# Substitutions in a nanobody designed against a heme oxygenase

The target is the biliverdin-producing heme oxygenase of an unclassified Qipengyuania.

Target sequence: MALGDGYAEFLSIQYRARVPIEAWLERSASEVTVPRQTPLIARDLAELGIDVPTDLDGFEPDDMREALGICWTLAGSSMGNRAILMQRRKRGLDQANRFLCDPAMPAAWSRLRPVLETPTDETTAHNALRGAMRTFDRFLGLARREEMQIAA

Starting nanobody, numbered sequentially rather than by an antibody scheme: QVQLVESGGGSVQAGGSLRLSCAASGSISDFLTVGWFRQAPGKEREGVAALSLRKGRAYYADSVKGRFTVSLDNAKNTVYLQMNSLKPEDTALYYCAASSQLVLNLFDPSQYQYWGQGTQVTVSA

All structures and binding changes here are computed predictions, not lab measurements.

Trial 1. The binder's Arg57, in CDR2, forms a salt bridge and a hydrogen bond with target Glu26. In CDR3, the backbones of Val103 and Leu104 hydrogen-bond to target Glu31 and Ser30, and the leucine rests against target Val32 and Arg65. Is predicted binding better after R57Y+V103K+L104D, or not? Result: Not. It's far worse, and the starting design remains the baseline. No reliable binding position emerges. Losing a salt bridge and putting charges at two hydrophobic positions could both contribute.

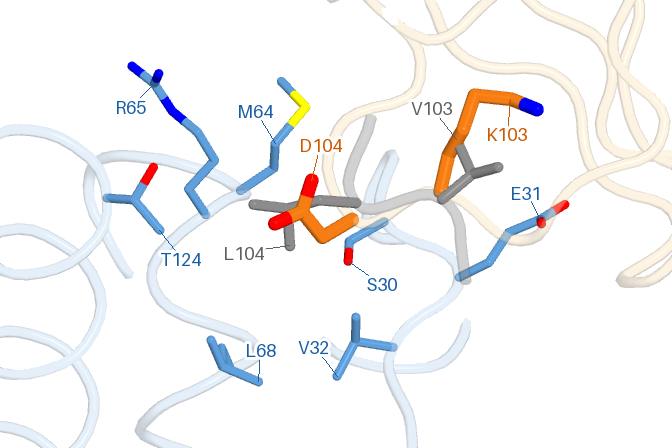
Binder substitutions L104D and V103K near target Ser30, Glu31, Val32 and Arg65, with old side chains gray, new ones orange and target residues blue. These views use one predicted model apiece and draw its polar contacts as dashes; only those that persist from model to model count as bonds in the text.

Trial 2. Binder Arg54 hydrogen-bonds to the backbone of target Glu31. Binder Tyr59 lies along target residues 27 to 29 and bonds to the backbone of Glu26 and Ser28, while binder Leu106 covers target Ala29 and Ser30. Would the nanobody bind better or worse after R54K+Y59D+L106I? Result: Much worse, the prediction says. The complex is too uncertain to read, though aspartate plausibly makes a poor replacement for an aromatic ring beside an acidic stretch of the target.

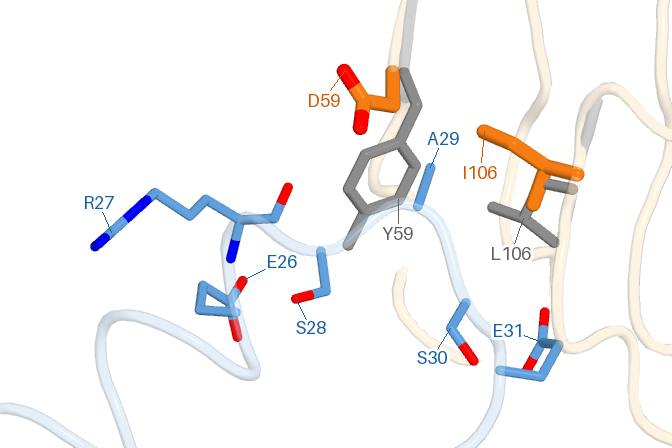
Y59D and L106I, laid onto the earlier design's pose, beside target Glu26 through Glu31.

Trial 3. Leu102, in the binder's CDR3, touches target Glu31 and Val115. With L102T, is modelled binding tightened or loosened? Result: Tightened, by the look of it, and this becomes the baseline. Thr102 keeps both contacts and adds target Val32, while binder Leu32 now meets target Glu31. A smaller, partly polar side chain may suit a spot bordered by both a carboxylate and valines.

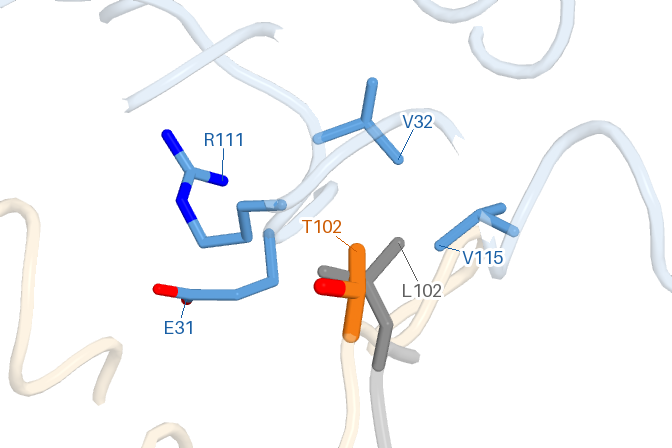
L102T among target Glu31, Val32, Arg111 and Val115.

Trial 4. Binder Leu32, in CDR1, leans on target Glu31, and binder Val103 and Leu106 pair backbone to backbone with target Glu31 and Ala29. What consequence would you predict of L32I+V103F+L106P for target engagement? Result: Probably far weaker engagement, with no dependable placement on the target. Proline is a natural suspect because it lacks a backbone amide hydrogen to donate, but this trial cannot separate the substitutions.

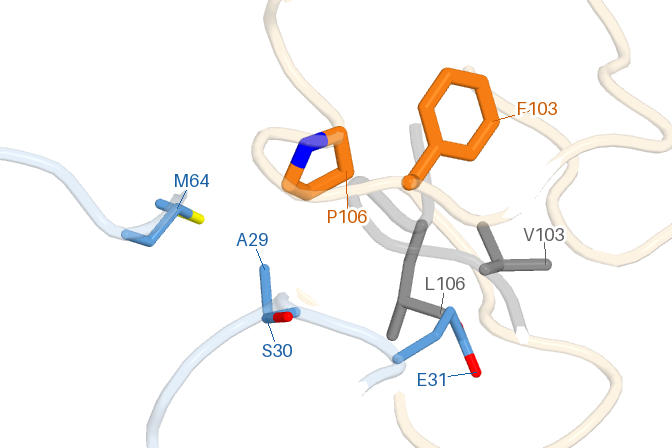
V103F and L106P near target Ala29, Ser30, Glu31 and Met64.

Trial 5. Binder Arg57 lies against target Glu26, pairs with its charge and hydrogen-bonds to its backbone. Is the R57Y variant expected to bind less or more avidly than the baseline? Result: Less avidly. Tyr57 still touches Glu26, but the salt bridge and hydrogen bond are gone. Covering this glutamate appears to be worth less than giving it polar partners.

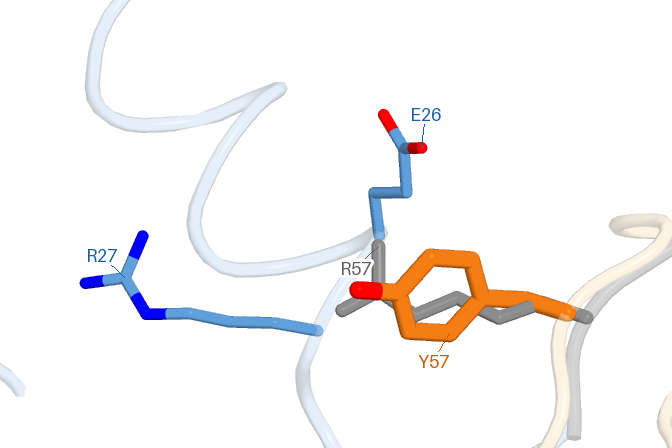
R57Y beside target Glu26 and Arg27.

Trial 6. Lys55, in the binder's CDR2, hydrogen-bonds to the backbone of target Leu25, Ser28 and Ser30, where a helix runs into a loop. Binder Tyr59 and Leu106 together line target Glu26 through Ser30. Is predicted binding better after K55Y+Y59Q+L106N, or not? Result: Not. It's much worse, and the binder's position becomes uncertain. All three substitutions alter side chains facing the same stretch, so none can be singled out.

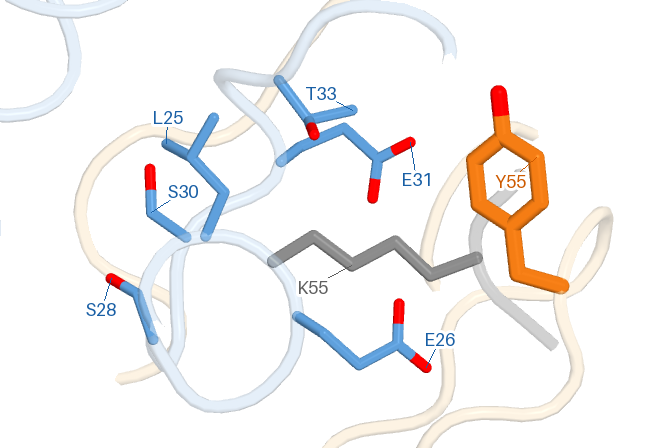
K55Y, overlaid on the earlier design's pose, with target Leu25, Ser28, Ser30 and Thr33.

Trial 7. In the baseline, binder Leu104 touches target Val32 and Leu68, Asn105 touches target Met64, and Leu106 sits on target Ala29 and Ser30. Would the nanobody bind better or worse after L104I+N105M+L106M? Result: Better, as modelled, and all three are carried forward. The backbone hydrogen bonds to target Ser30 and Ala29 survive. Ile104 and Met105 now lean on target Arg65, and Met106 extends to target Glu31, which gains packing from binder Thr33 and loses it from binder Leu32. The side chains may simply fit better around the same backbone pairing, though their separate contributions are unresolved.

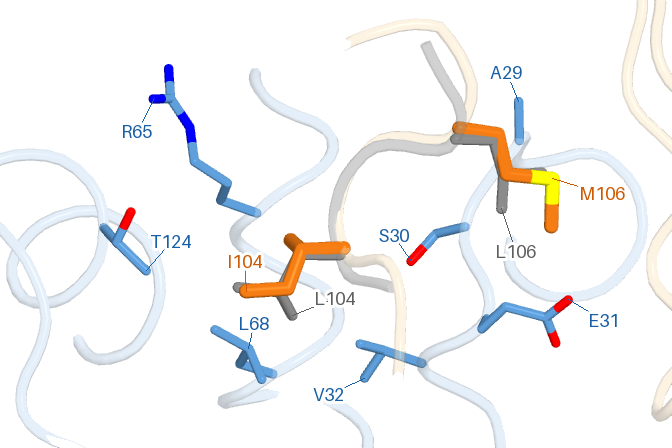
L104I and L106M with target Ala29 through Val32, Arg65 and Leu68.

Trial 8. Binder Arg57 still holds target Glu26 by a salt bridge and a hydrogen bond. With R57I, is binding tightened or loosened? Result: Loosened greatly, going by the prediction, which finds no convincing complex. Isoleucine can make neither polar interaction. Tyrosine also lost both, however, and the contacts don't explain why the drop is larger here.

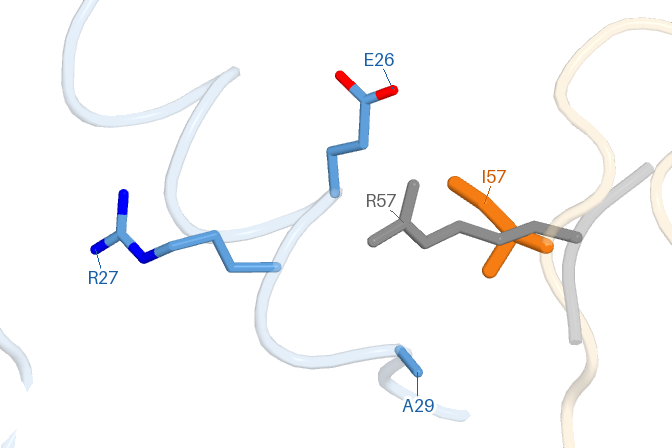
R57I near target Glu26, Arg27 and Ala29.

Trial 9. Binder Met106 lies across target Ala29, Ser30 and Glu31, its backbone hydrogen-bonded to that of Ala29. What is the predicted consequence of M106P for target engagement? Result: Probably much weaker engagement, and no trustworthy binding geometry. This time proline acts alone. It likely breaks the backbone bond, and its ring also constrains the loop and offers less reach than methionine.

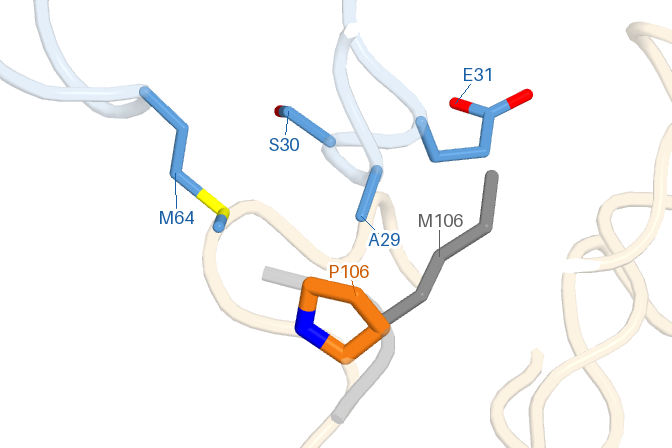
M106P beside target Ala29, Ser30 and Glu31.

Trial 10. Binder Lys55 touches target Thr33 and bonds to the backbone of target Leu25, Ser28 and Ser30. Would you expect the K55T variant to bind less or more avidly than the baseline? Result: Far less avidly, by computation, with the binder no longer clearly placed. Lysine's charged tip suits the carbonyl oxygens exposed at the end of a helix, and threonine is probably too short to reach them.

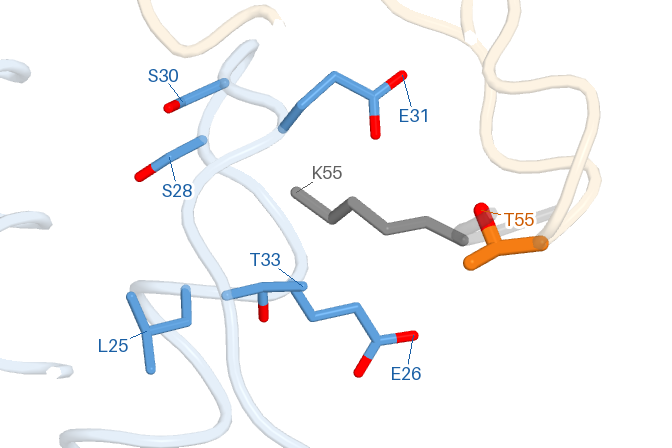
K55T, laid onto the earlier design's pose, with target Leu25, Ser28, Ser30 and Thr33.

Trial 11. Binder Lys55 caps that target helix, Met106 covers target Ala29 through Glu31, and Phe107 only grazes target Ala29. Is predicted binding better after K55R+M106F+F107N, or not? Result: Not. It's worse by a wide margin, and no settled interface appears. Arginine keeps the charge, but its broad, flat tip may not fit where lysine's does. Either CDR3 substitution could also be responsible.

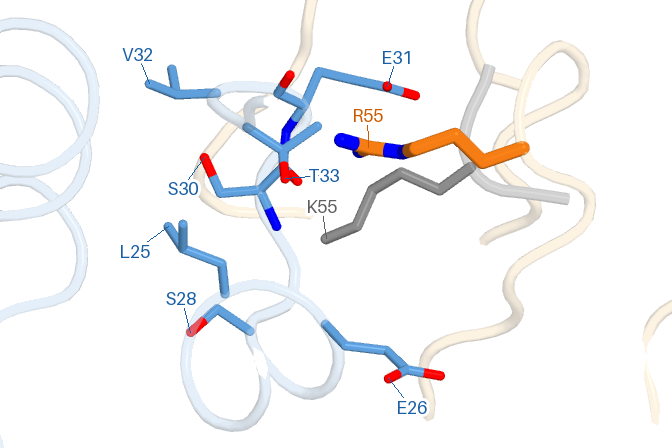
K55R, overlaid on the earlier design's pose, near target Leu25, Glu26, Ser28 and Ser30.

Trial 12. Binder Leu32 just brushes target Glu31, Tyr59 follows target Glu26 through Ala29, and Ile104 meets target Ser30 and Arg65. Would the nanobody bind better or worse after L32F+Y59I+I104V? Result: Far worse, apparently, and it is predicted to dock differently. Phe32 has no consistent partner, and Ile59 shifts to target Ala29 through Glu31 without tyrosine's hydrogen bond to Glu26. Val104 pairs with the backbone of target Thr33 and touches target Ala108, Arg111 and Leu112. Losing the tyrosine may let the binder slide, but no variant tests that alone.

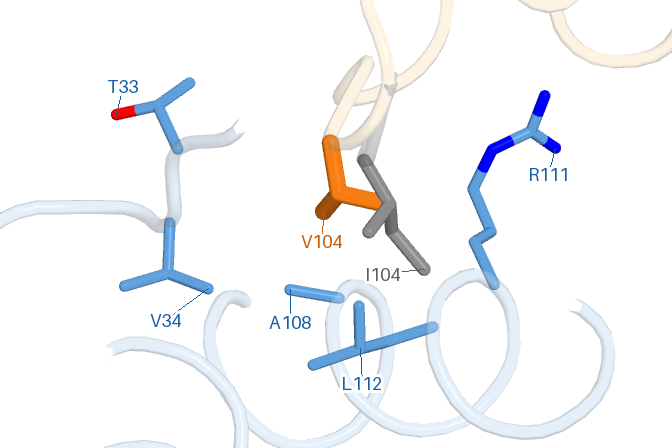
I104V, with the old binder laid onto the new pose, near target Thr33, Ala108, Arg111 and Leu112.

Trial 13. Binder Arg54 bonds to the backbone of target Glu31 and sits near another positive charge, target Arg111. With R54K, is modelled binding tightened or loosened? Result: Sharply loosened, leaving no reliable complex to inspect. The charge is unchanged, so arginine's longer reach or hydrogen-bonding geometry seems to matter. This substitution may also have contributed to the loss in trial 2.

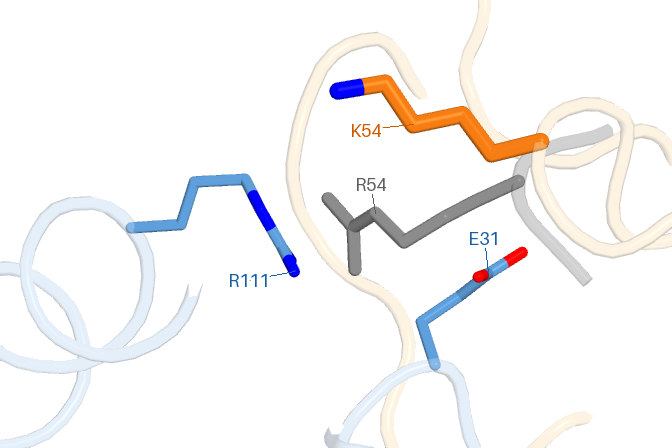
R54K, laid onto the earlier design's pose, with target Glu31 and Arg111.

Trial 14. Binder Met105 rests against target Arg65. What consequence would you predict of M105N, a return to the starting residue? Result: Probably stronger engagement, and the baseline takes this substitution. Asn105 goes back to target Met64. Elsewhere, binder Arg57, Ile104 and Phe107 gain contact with target Arg27, Val115 and Ala29, respectively, suggesting that the smaller residue lets the interface settle. The gain in trial 7 therefore seems to come from L104I, L106M or both.

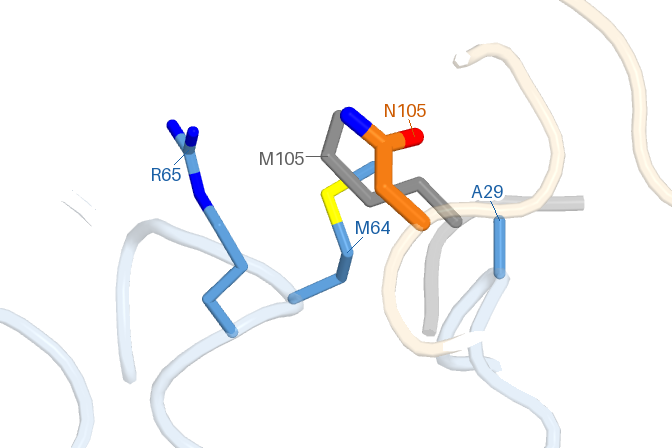
M105N near target Ala29, Met64 and Arg65.

Trial 15. Ser52, in the binder's CDR2, hydrogen-bonds to target Glu31. Is the S52W variant predicted to bind less or more avidly than the baseline? Result: Much less avidly, with no credible docked arrangement. Tryptophan removes the hydroxyl and probably crowds the space that the glutamate occupies.

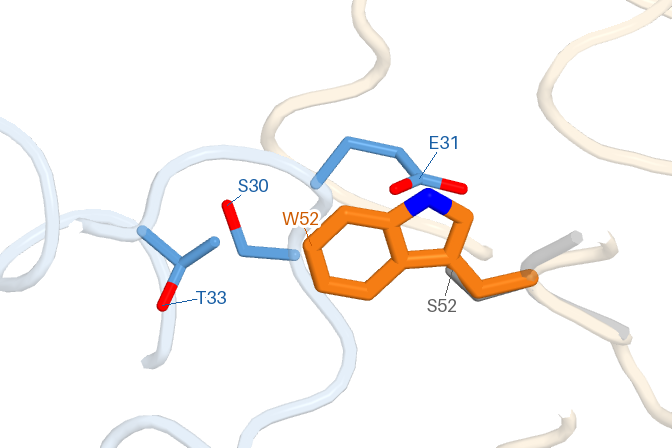
S52W, overlaid on the earlier design's pose, beside target Ser30, Glu31 and Thr33.

Trial 16. Binder Arg57 now lies against target Glu26 and Arg27 and bonds to the Glu26 backbone. Binder Thr102 touches target Glu31 and Val115, and Asn105 touches target Met64. Is predicted binding better after R57T+T102L+N105D, or not? Result: Not. It's worse. Leu102 and Asp105 keep the same partners, but Thr57 makes no lasting contact, and binder Lys55 loses touch with target Glu26. Earlier trials suggest that both removing the arginine and undoing L102T carry a cost, while the effect of aspartate is unknown.

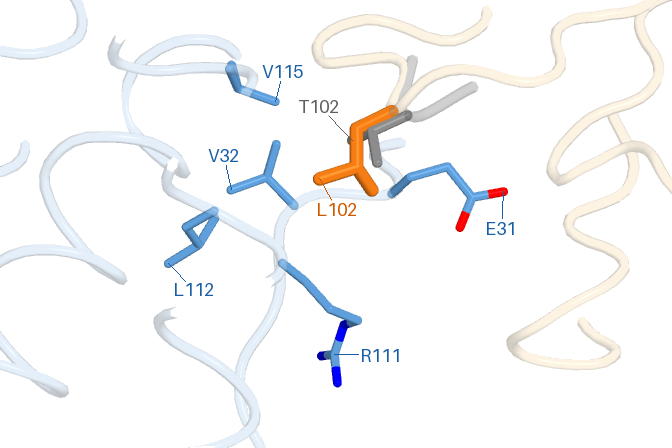
T102L among target Glu31, Val32, Arg111 and Val115.

The best design is the one from trial 14. It carries L102T+L104I+L106M, all in CDR3, and is predicted to bind far better than the starting nanobody, with a confidently modelled interface.

Final sequence: QVQLVESGGGSVQAGGSLRLSCAASGSISDFLTVGWFRQAPGKEREGVAALSLRKGRAYYADSVKGRFTVSLDNAKNTVYLQMNSLKPEDTALYYCAASSQTVINMFDPSQYQYWGQGTQVTVSA

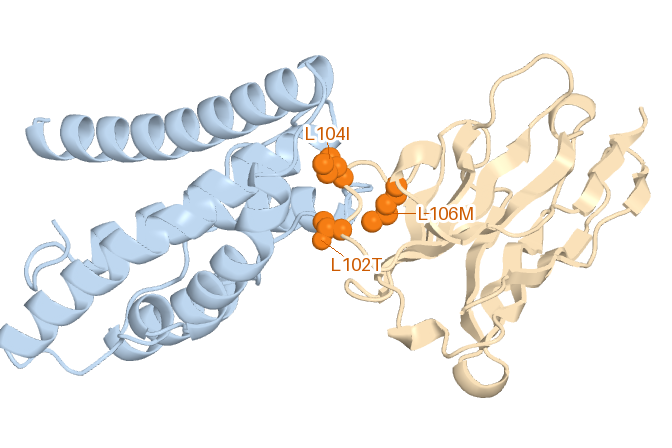
The whole final complex, with the target pale blue, the binder pale orange and side chains that differ from the start as orange spheres.

The predictions favor a binder that holds the target's helix end and loop, Leu25 through Thr33, with both polar side chains and backbone pairing. In CDR2, they favor lysine at 55 for the target's backbone carbonyls, arginine at 57 for target Glu26, and arginine over lysine at 54. Position 52 appears to need something small like serine, which joins binder Thr33 in hydrogen-bonding to target Glu31. Binder Tyr59 also looks worth keeping, although it is only ever replaced alongside other residues.

In CDR3, the backbones of positions 103, 104 and 106 bond to target Glu31, Ser30 and Ala29, and the predicted gains come from adjusting side chains while preserving those bonds. The favored choices are threonine at 102, asparagine over methionine at 105, and hydrophobic isoleucine and methionine together at 104 and 106. The predictions argue against proline at 106, bulk at 52, uncharged replacements at 55 and 57, and treating lysine and arginine as interchangeable.